An arginine projects from a helix of the target, a bacterial Dabb family protein, offering a charged tip for hydrogen bonds and a long stem for packing. Around it, acidic and basic side chains border a hydrophobic patch. The binder is a nanobody, numbered sequentially along its chain rather than by an antibody scheme.

Target sequence: MVEHIVMFKIKRNTPADKINSMTESLHGLKNKIPALIDMHAGVNFSHRNKGFDVMLVSRFRNKEDLKIYVDHPEHRKVIEETIQPIREDLIVGDLEY

Starting nanobody: QVQLVESGGGLVQTGDSLRLSCAASGRTFYLYSVGWFRQAPGKERELVAAIDDRGTRTYYADFAKGRFTISRDNAKNMLYLRMSSLKPEDTAVYYCAAGFGLAIALSEDWYKYWGQGTQVTVSS

The predicted pose of the binder on its target:
Amino acid sequence: MVEHIVMFKIKRNTPADKINSMTESLHGLKNKIPALIDMHAGVNFSHRNKGFDVMLVSRFRNKEDLKIYVDHPEHRKVIEETIQPIREDLIVGDLEY
Amino acid sequence: QVQLVESGGGLVQTGDSLRLSCAASGRTFYLYSVGWFRQAPGKERELVAAIDDRGTRTYYADFAKGRFTISRDNAKNMLYLRMSSLKPEDTAVYYCAAGFGLAIALSEDWYKYWGQGTQVTVSS
Repeated sequence: MVEHIVMFKIKRNTPADKINSMTESLHGLKNKIPALIDMHAGVNFSHRNKGFDVMLVSRFRNKEDLKIYVDHPEHRKVIEETIQPIREDLIVGDLEY
Repeated sequence: QVQLVESGGGLVQTGDSLRLSCAASGRTFYLYSVGWFRQAPGKERELVAAIDDRGTRTYYADFAKGRFTISRDNAKNMLYLRMSSLKPEDTAVYYCAAGFGLAIALSEDWYKYWGQGTQVTVSS
């Protein structure tokens, strides 16, 4: 099993509806990409989040399925249309278990 | 989806500087993290340096720190490696590589797209 975790720092003054569009589009990938077992995206409510106040956790069978997901056209579309315009920075964690 | 072509390799002397270039095709280069790898004869390919999609975060292998500088120009779809203080052990084929994603990857397995390579030879 692989957990793919991303924490996002969002550009200042980003409207809430843009952030909601991002998280809704990420959740929608569960129905579009068979390699994606599960996806949860939302508020990083930790007081120690260092400004990374939006995050996702996602699950894959193995590293190969994660690579299929990363290159998948629907994932690329979400990145280009909803994430890249509003994100300032990100941190990625990939955990195999 | 992205094609990569290296240039700028050649024969140089110990202590010389050299700049490698990598031309990327495709309108989505700005969505890729990119890096330089090298492979010497009889050795496994190894990461030299990597840079994120916006050029704000970089990684350098220990042998490259202080001698090599990675940079990118997203407006021109170009990736660069400036190498200084070159040594005979830097002799290798140098590859540019790209992986879709916004963060640096340290394993070559994450880089799906590769150039054909450019030879760098450093004579003593």

That arginine, Arg76, initially hydrogen-bonds to the binder's Gln1 and Tyr32. In CDR1, Arg27, Tyr30 and Leu31 gather around the target's Glu80. In CDR2, Asp53 and Arg57 pair with the target's Arg87 and Asp89. CDR3 lays Phe100, Leu102, Ala103 and Trp110 along the hydrophobic patch.

All structures and outcomes here are computed predictions about the interface, not measurements. Each trial makes substitutions in the reference, the best binder design up to that point, and is compared with it.

## Trial 1: Positions 57 and 109

R57K+D109E gives a predicted gain and becomes the reference. In CDR2, Lys57 keeps the salt bridge that arginine made with the target's Asp89. In CDR3, Asp109 only grazed the target's Lys67, whereas Glu109, a methylene longer, forms a salt bridge and a backbone hydrogen bond with it. That extra reach is a plausible cause, though neither substitution is tested alone and neighbouring contacts also shift.

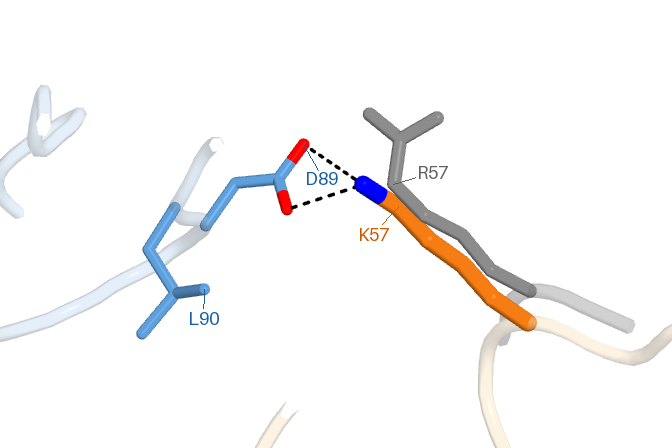
R57K beside the target's Asp89 and Leu90, with the old side chain in gray, the new one in orange and target residues in blue. These views use one predicted model apiece and draw its polar contacts as dashes; some don't hold up in repeat predictions, and the text doesn't count them.

## Trial 2: Positions 30, 31 and 103

Y30N+L31H+A103V is predicted to be strongly deleterious. In the reference, Tyr30 hydrogen-bonds to the target's Glu80, Leu31 packs against that same residue, and Ala103 brushes the target's Leu90 and Val92. The variant has no reliable docked structure. A shorter residue at 30, a more polar one at 31 or crowding at 103 could each be responsible.

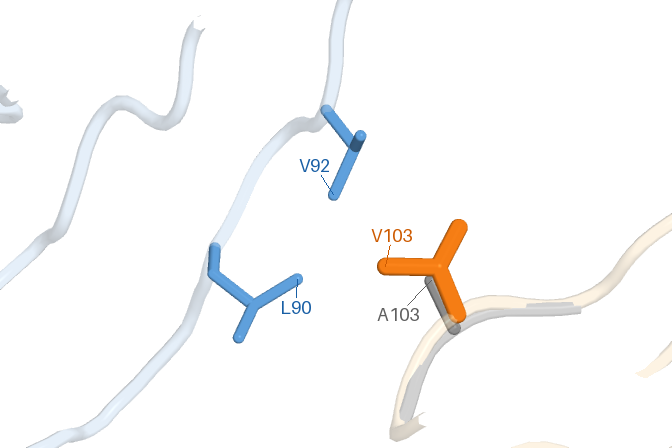
A103V laid onto the reference pose, near the target's Leu90 and Val92.

## Trial 3: Positions 31, 54 and 57

L31V+R54K+K57R brings a large predicted loss, conservative as the substitutions are. Val31 still packs against the target's Glu80 but lacks Leu31's backbone hydrogen bond to Arg76. Lys54 gives up arginine's hydrogen bonds to the backbone of the target's Gln84 and Arg87, yet stays near the positive Lys11 and Arg87. It may thus keep the repulsion without the compensation. Arg57 preserves the bridge to the target's Asp89.

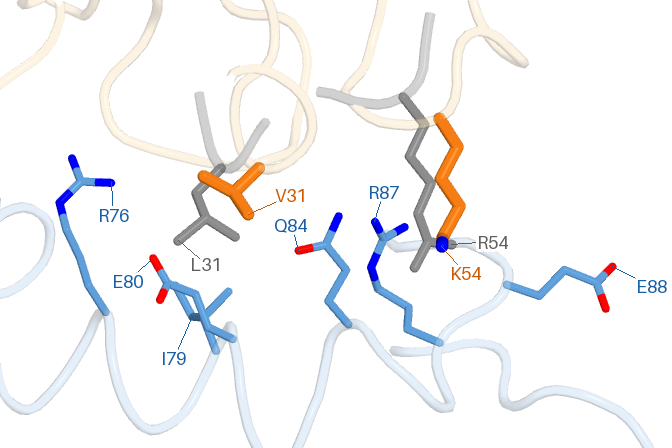
R54K and L31V with the target's Arg76, Glu80, Gln84 and Arg87.

## Trial 4: Positions 100 and 102

For F100E+L102K, the prediction is a large loss. The reference's Phe100 rests on the target's Lys67 and Val70, and its Leu102 on Ile79, Gln84 and Leu90. The variant cannot be placed with confidence, probably because charged groups would have to shed water against a largely nonpolar surface.

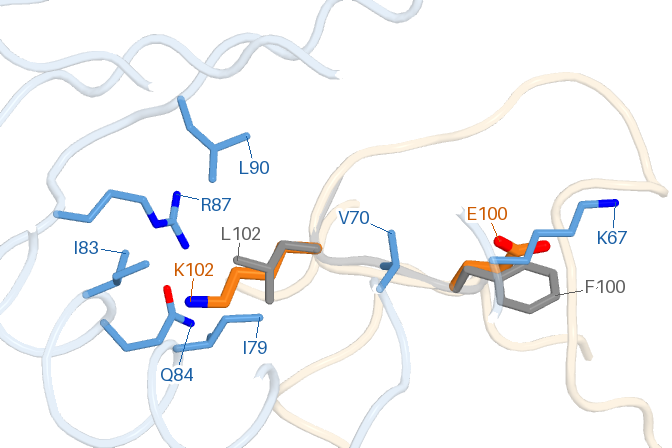
L102K and F100E laid onto the reference pose, among the target's Val70, Ile79, Ile83 and Leu90.

## Trial 5: Positions 54 and 113

R54F+Y113R is predicted to be highly deleterious. Phenylalanine cannot reproduce Arg54's hydrogen bonds to the target backbone, and arginine replaces a CDR3 tyrosine that both packs against and hydrogen-bonds to the target's Asp71. A salt bridge there might seem attractive, but the modelled pose is too uncertain to support one.

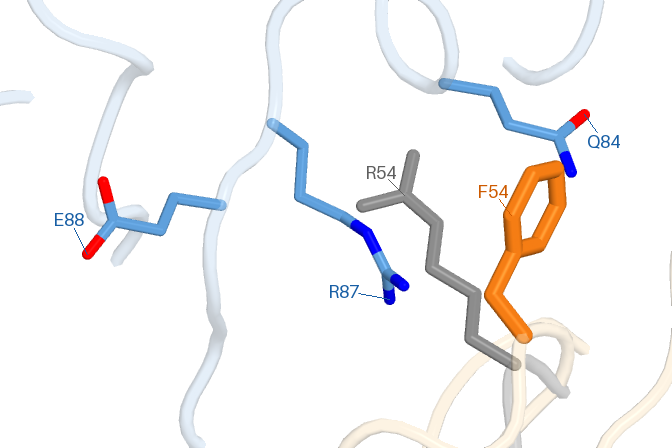
R54F next to the target's Gln84, Arg87 and Glu88.

## Trial 6: Positions 30 and 101

A large predicted loss follows Y30S+G101D. Ser30 only skims the target's Gln84, leaving Glu80 without the tyrosine's ring and hydrogen bond. Asp101 presses on the target's Val70, which glycine hardly touched, while the binder's Phe100 loses its hold on that valine. A carboxylate is probably a poor substitute for a ring there.

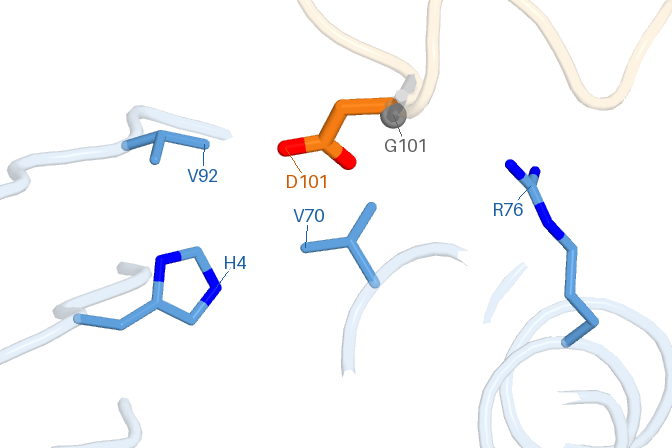
G101D with the target's His4, Val70, Arg76 and Val92.

## Trial 7: Positions 99 and 100

G99E+F100L produces a large predicted loss. Gly99 lay at the edge of the target's Arg76, but Glu99 forms no bridge to it and only brushes Val70. Leu100 packs on the target's Val70, Asp71 and Arg76, without Phe100's Lys67 contact or backbone hydrogen bond to Arg76. An unpaired charge and a smaller hydrophobic surface may both contribute.

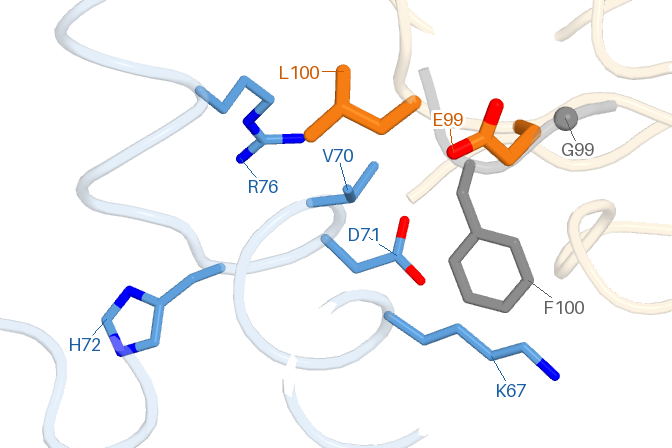
F100L and G99E near the target's Lys67, Val70, Asp71 and Arg76.

## Trial 8: Positions 30 and 31

Y30D+L31Y is predicted to be strongly deleterious. Asp30 loses the tyrosine's contacts with the target's Glu80 and brings a negative charge into its neighbourhood. Tyr31 still packs against Glu80, but the backbone hydrogen bonds from binder positions 31 and 100 to the target's Arg76 disappear. Moving the ring one position along does not appear to replace it.

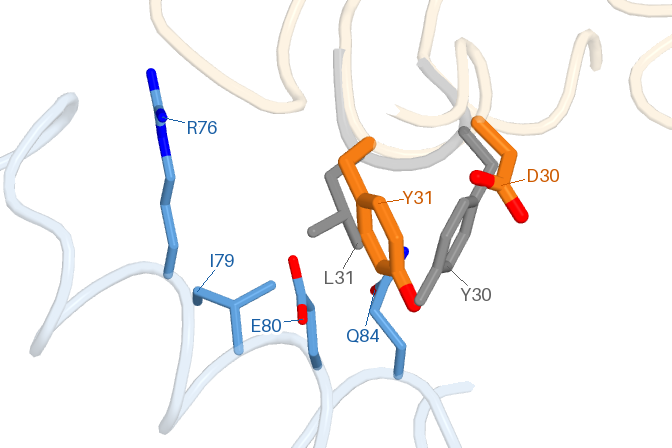
L31Y and Y30D facing the target's Arg76, Ile79, Glu80 and Gln84.

## Trial 9: Positions 31, 54 and 100

With L31F+R54E+F100M comes a large predicted loss. Glu54 could in principle complement the target's Lys11 and Arg87, but the residues packing on the target's Glu80 and Val70 also change, to a bulkier Phe31 and a more flexible Met100. No dependable pose emerges, so the charge reversal cannot be judged separately.

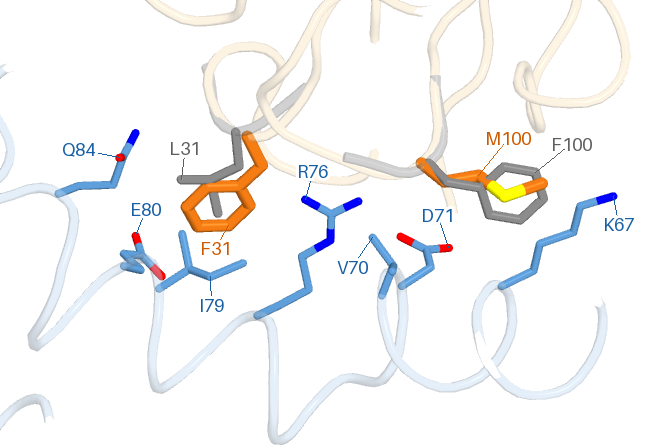
F100M and L31F laid onto the reference pose, with the target's Val70, Arg76 and Glu80.

## Trial 10: Positions 31, 32 and 54

L31Q+Y32F+R54P is predicted to be severely deleterious. Gln31 makes the contact with the target's Glu80 polar, and Phe32 lacks the hydroxyl with which Tyr32 reaches the target's Asp71 in this reference. Pro54 removes arginine's hydrogen bonds and may also constrain CDR2. The docking is too uncertain to apportion the loss.

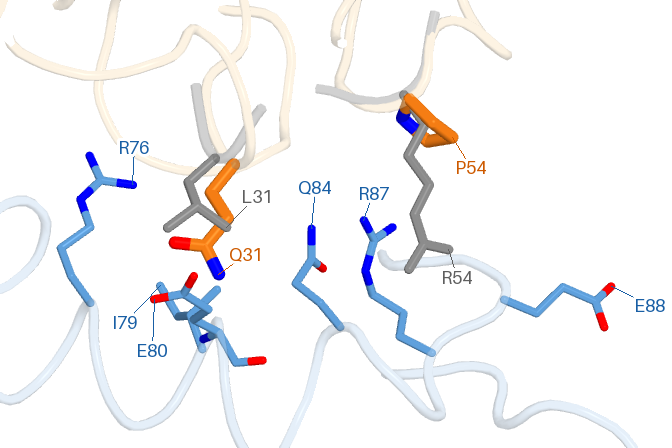
L31Q and R54P laid onto the reference pose, by the target's Glu80, Gln84 and Arg87.

## Trial 11: Positions 31 and 54

L31P+R54H leads to a large predicted loss. Proline could distort CDR1 where Leu31 meets the target's Arg76 and Glu80, and histidine lacks Arg54's reach toward the target backbone. Both explanations are tentative, since the variant has no trustworthy pose.

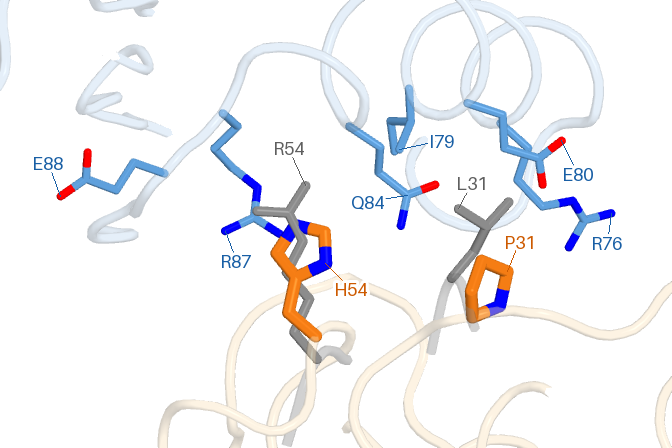
R54H and L31P with the target's Arg76, Glu80, Gln84 and Arg87.

## Trial 12: Positions 33 and 99

S33A+G99L is predicted to be beneficial and is carried forward as the reference. Neither Ala33 nor Leu99 makes steady contact with the target, and the residues they replace made little or none. Nearby, the binder's Gln1 and Phe100 gain packing on the target's Arg76, while Leu31 and Tyr32 lose contacts with it. These exchanges do not clearly explain the gain; leucine may steady CDR3 by replacing a flexible glycine.

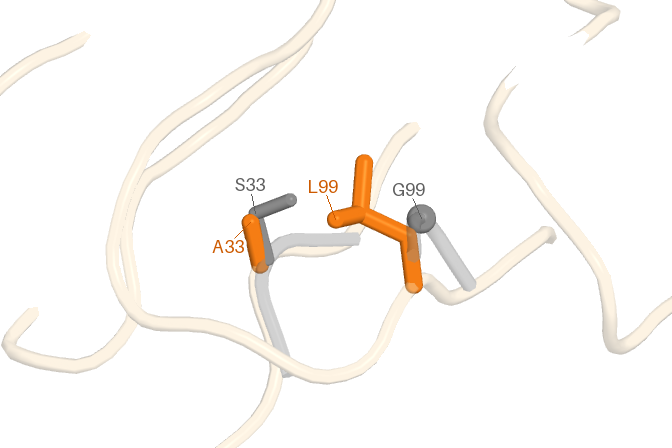
G99L and S33A, with no target residue close enough to be drawn.

## Trial 13: Positions 34, 52 and 54

V34M+D52N+R54S yields a predicted gain and takes over as the reference. Positions 34 and 52 have no steady target contact before or after. Ser54 just grazes the target's Arg87, giving up arginine's packing and hydrogen bonds, and the binder's Asp53 loses its hydrogen bond to the target's Gln84. However, the positive charge near the target's Lys11 and Arg87 is also gone. That relief may help, although earlier variants that removed the charge did worse, and the other substitutions here could matter as much.

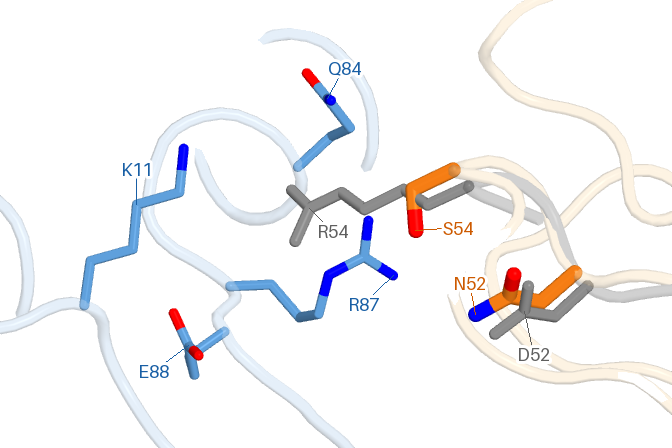
R54S and D52N near the target's Lys11, Gln84, Arg87 and Glu88.

## Trial 14: Positions 53 and 100

D53G+F100E results in a large predicted loss. Glycine removes Asp53's salt bridge with the target's Arg87, and glutamate replaces the ring that now lies on the target's Arg76 and Ile79. The complex is no longer confidently modelled, consistent with weakening CDR2 and CDR3 contacts together.

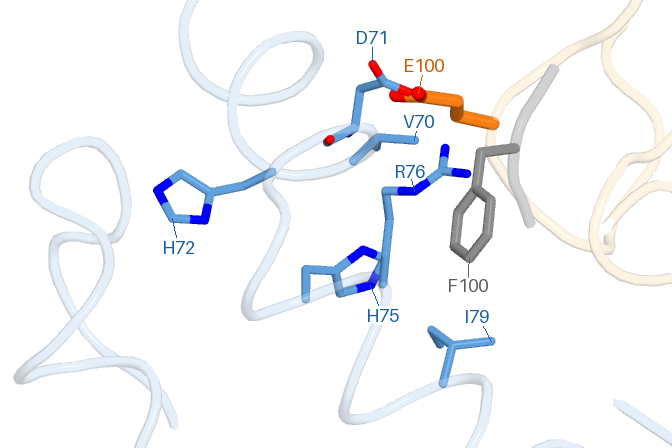
F100E laid onto the reference pose, among the target's Val70, His75, Arg76 and Ile79.

## Trial 15: Positions 30, 31 and 100

Y30D+L31K+F100L is predicted to be strongly deleterious. It replaces Tyr30 and Leu31, which cover the target's Glu80 and Gln84, with charged residues, and shrinks the side chain on the target's Arg76 and Ile79. Lys31 might have paired with Glu80, but no credible pose results. This stretch seems to depend on shape as well as charge.

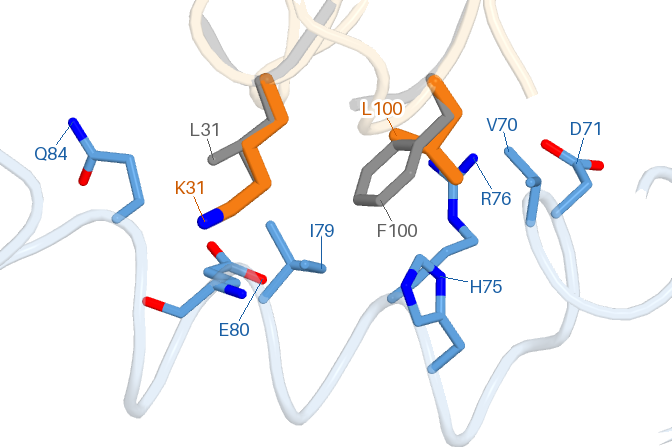
F100L and L31K laid onto the reference pose, with the target's Arg76, Ile79, Glu80 and Gln84.

## Trial 16: Positions 102 and 109

The prediction for L102N+E109Y is a large loss. Asparagine puts a polar amide where Leu102 nestles among the target's Ile79, Gln84, Arg87 and Leu90, and tyrosine cannot keep Glu109's salt bridge to the target's Lys67. Either could account for the variant's uncertain placement.

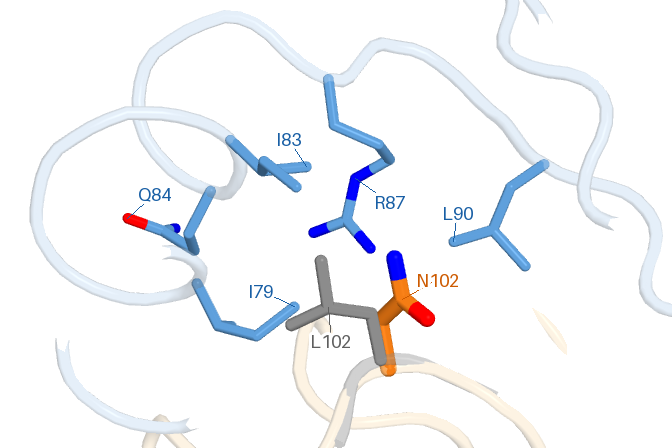
L102N laid onto the reference pose, surrounded by the target's Ile79, Ile83, Gln84, Arg87 and Leu90.

## Trial 17: Positions 27 and 113

R27K+Y113S gives a large predicted loss. Lys27 keeps the charge but not Arg27's salt bridge with the target's Glu80. Ser113 keeps a hydroxyl but not Tyr113's hydrogen bond and packing with the target's Asp71. Neither new residue holds steady contact, suggesting that a suitable chemical group also needs the right reach.

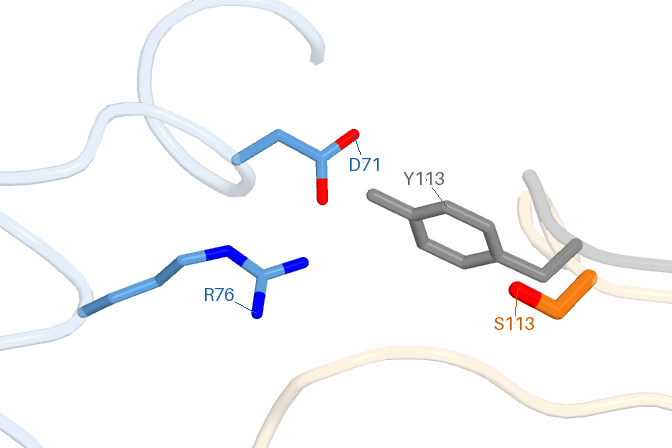
Y113S opposite the target's Asp71 and Arg76.

## Trial 18: Positions 31 and 32

L31D+Y32F is predicted to be highly deleterious. Asp31 puts a negative charge where leucine packed against the target's Glu80 and Gln84, and Phe32 lacks the hydroxyl that bonds to the target's Arg76 in this reference. Repulsion and a missing hydrogen bond are likely costs, though no reliable pose is available to confirm them.

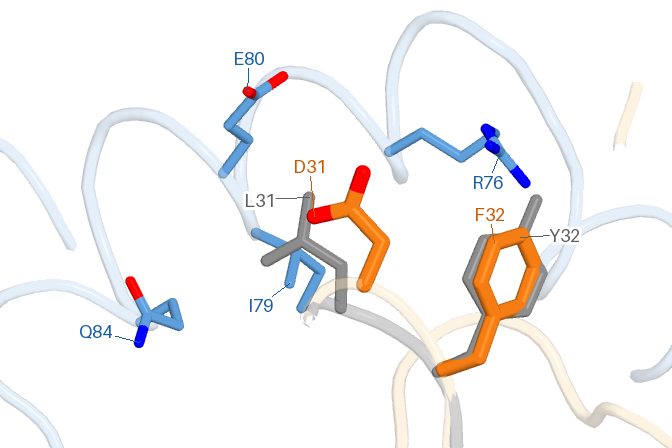
L31D and Y32F laid onto the reference pose, by the target's Arg76, Ile79, Glu80 and Gln84.

## What the target wants

The best design is the reference from trial 13, carrying S33A+V34M+D52N+R54S+R57K+G99L+D109E. It has a confidently modelled interface and a large predicted gain over the start.

Final nanobody: QVQLVESGGGLVQTGDSLRLSCAASGRTFYLYAMGWFRQAPGKERELVAAINDSGTKTYYADFAKGRFTISRDNAKNMLYLRMSSLKPEDTAVYYCAALFGLAIALSEEWYKYWGQGTQVTVSS

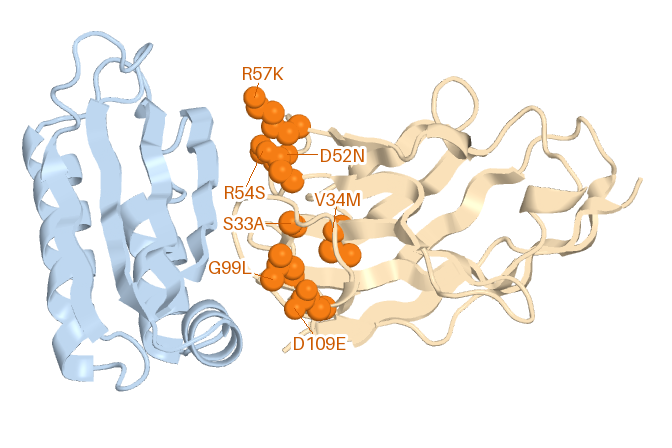
The whole final complex, with the target in pale blue, the binder in pale orange and side chains that differ from the start as orange spheres.

Because substitutions always come in groups, the preference at any one position is an inference. The predictions favor a hydrophobic CDR3, with Phe100 on the target's Arg76 and Ile79 and Leu102 by its Ile79 and Leu90. Trp110, never varied, covers the target's Leu66 and Lys67. In CDR1, they favor Tyr30 and Leu31 over the target's Glu80 and Gln84, and Tyr32's hydroxyl toward its Arg76.

Around this core, they favor complementary side chains long enough to reach: Arg27 for the target's Glu80, Asp53 for its Arg87, Lys57 for its Asp89, Glu109 for its Lys67, and Tyr113 with the unvaried Lys112 for its Asp71. A small, neutral serine is accepted at binder position 54, and positions 33, 34, 52 and 99 offer room for change away from direct contact.

The predictions argue against charged or polar residues at binder positions 100 to 102, acids facing the target's Glu80, replacing Leu31 or Phe100, and shortening the tyrosines at 30 and 113.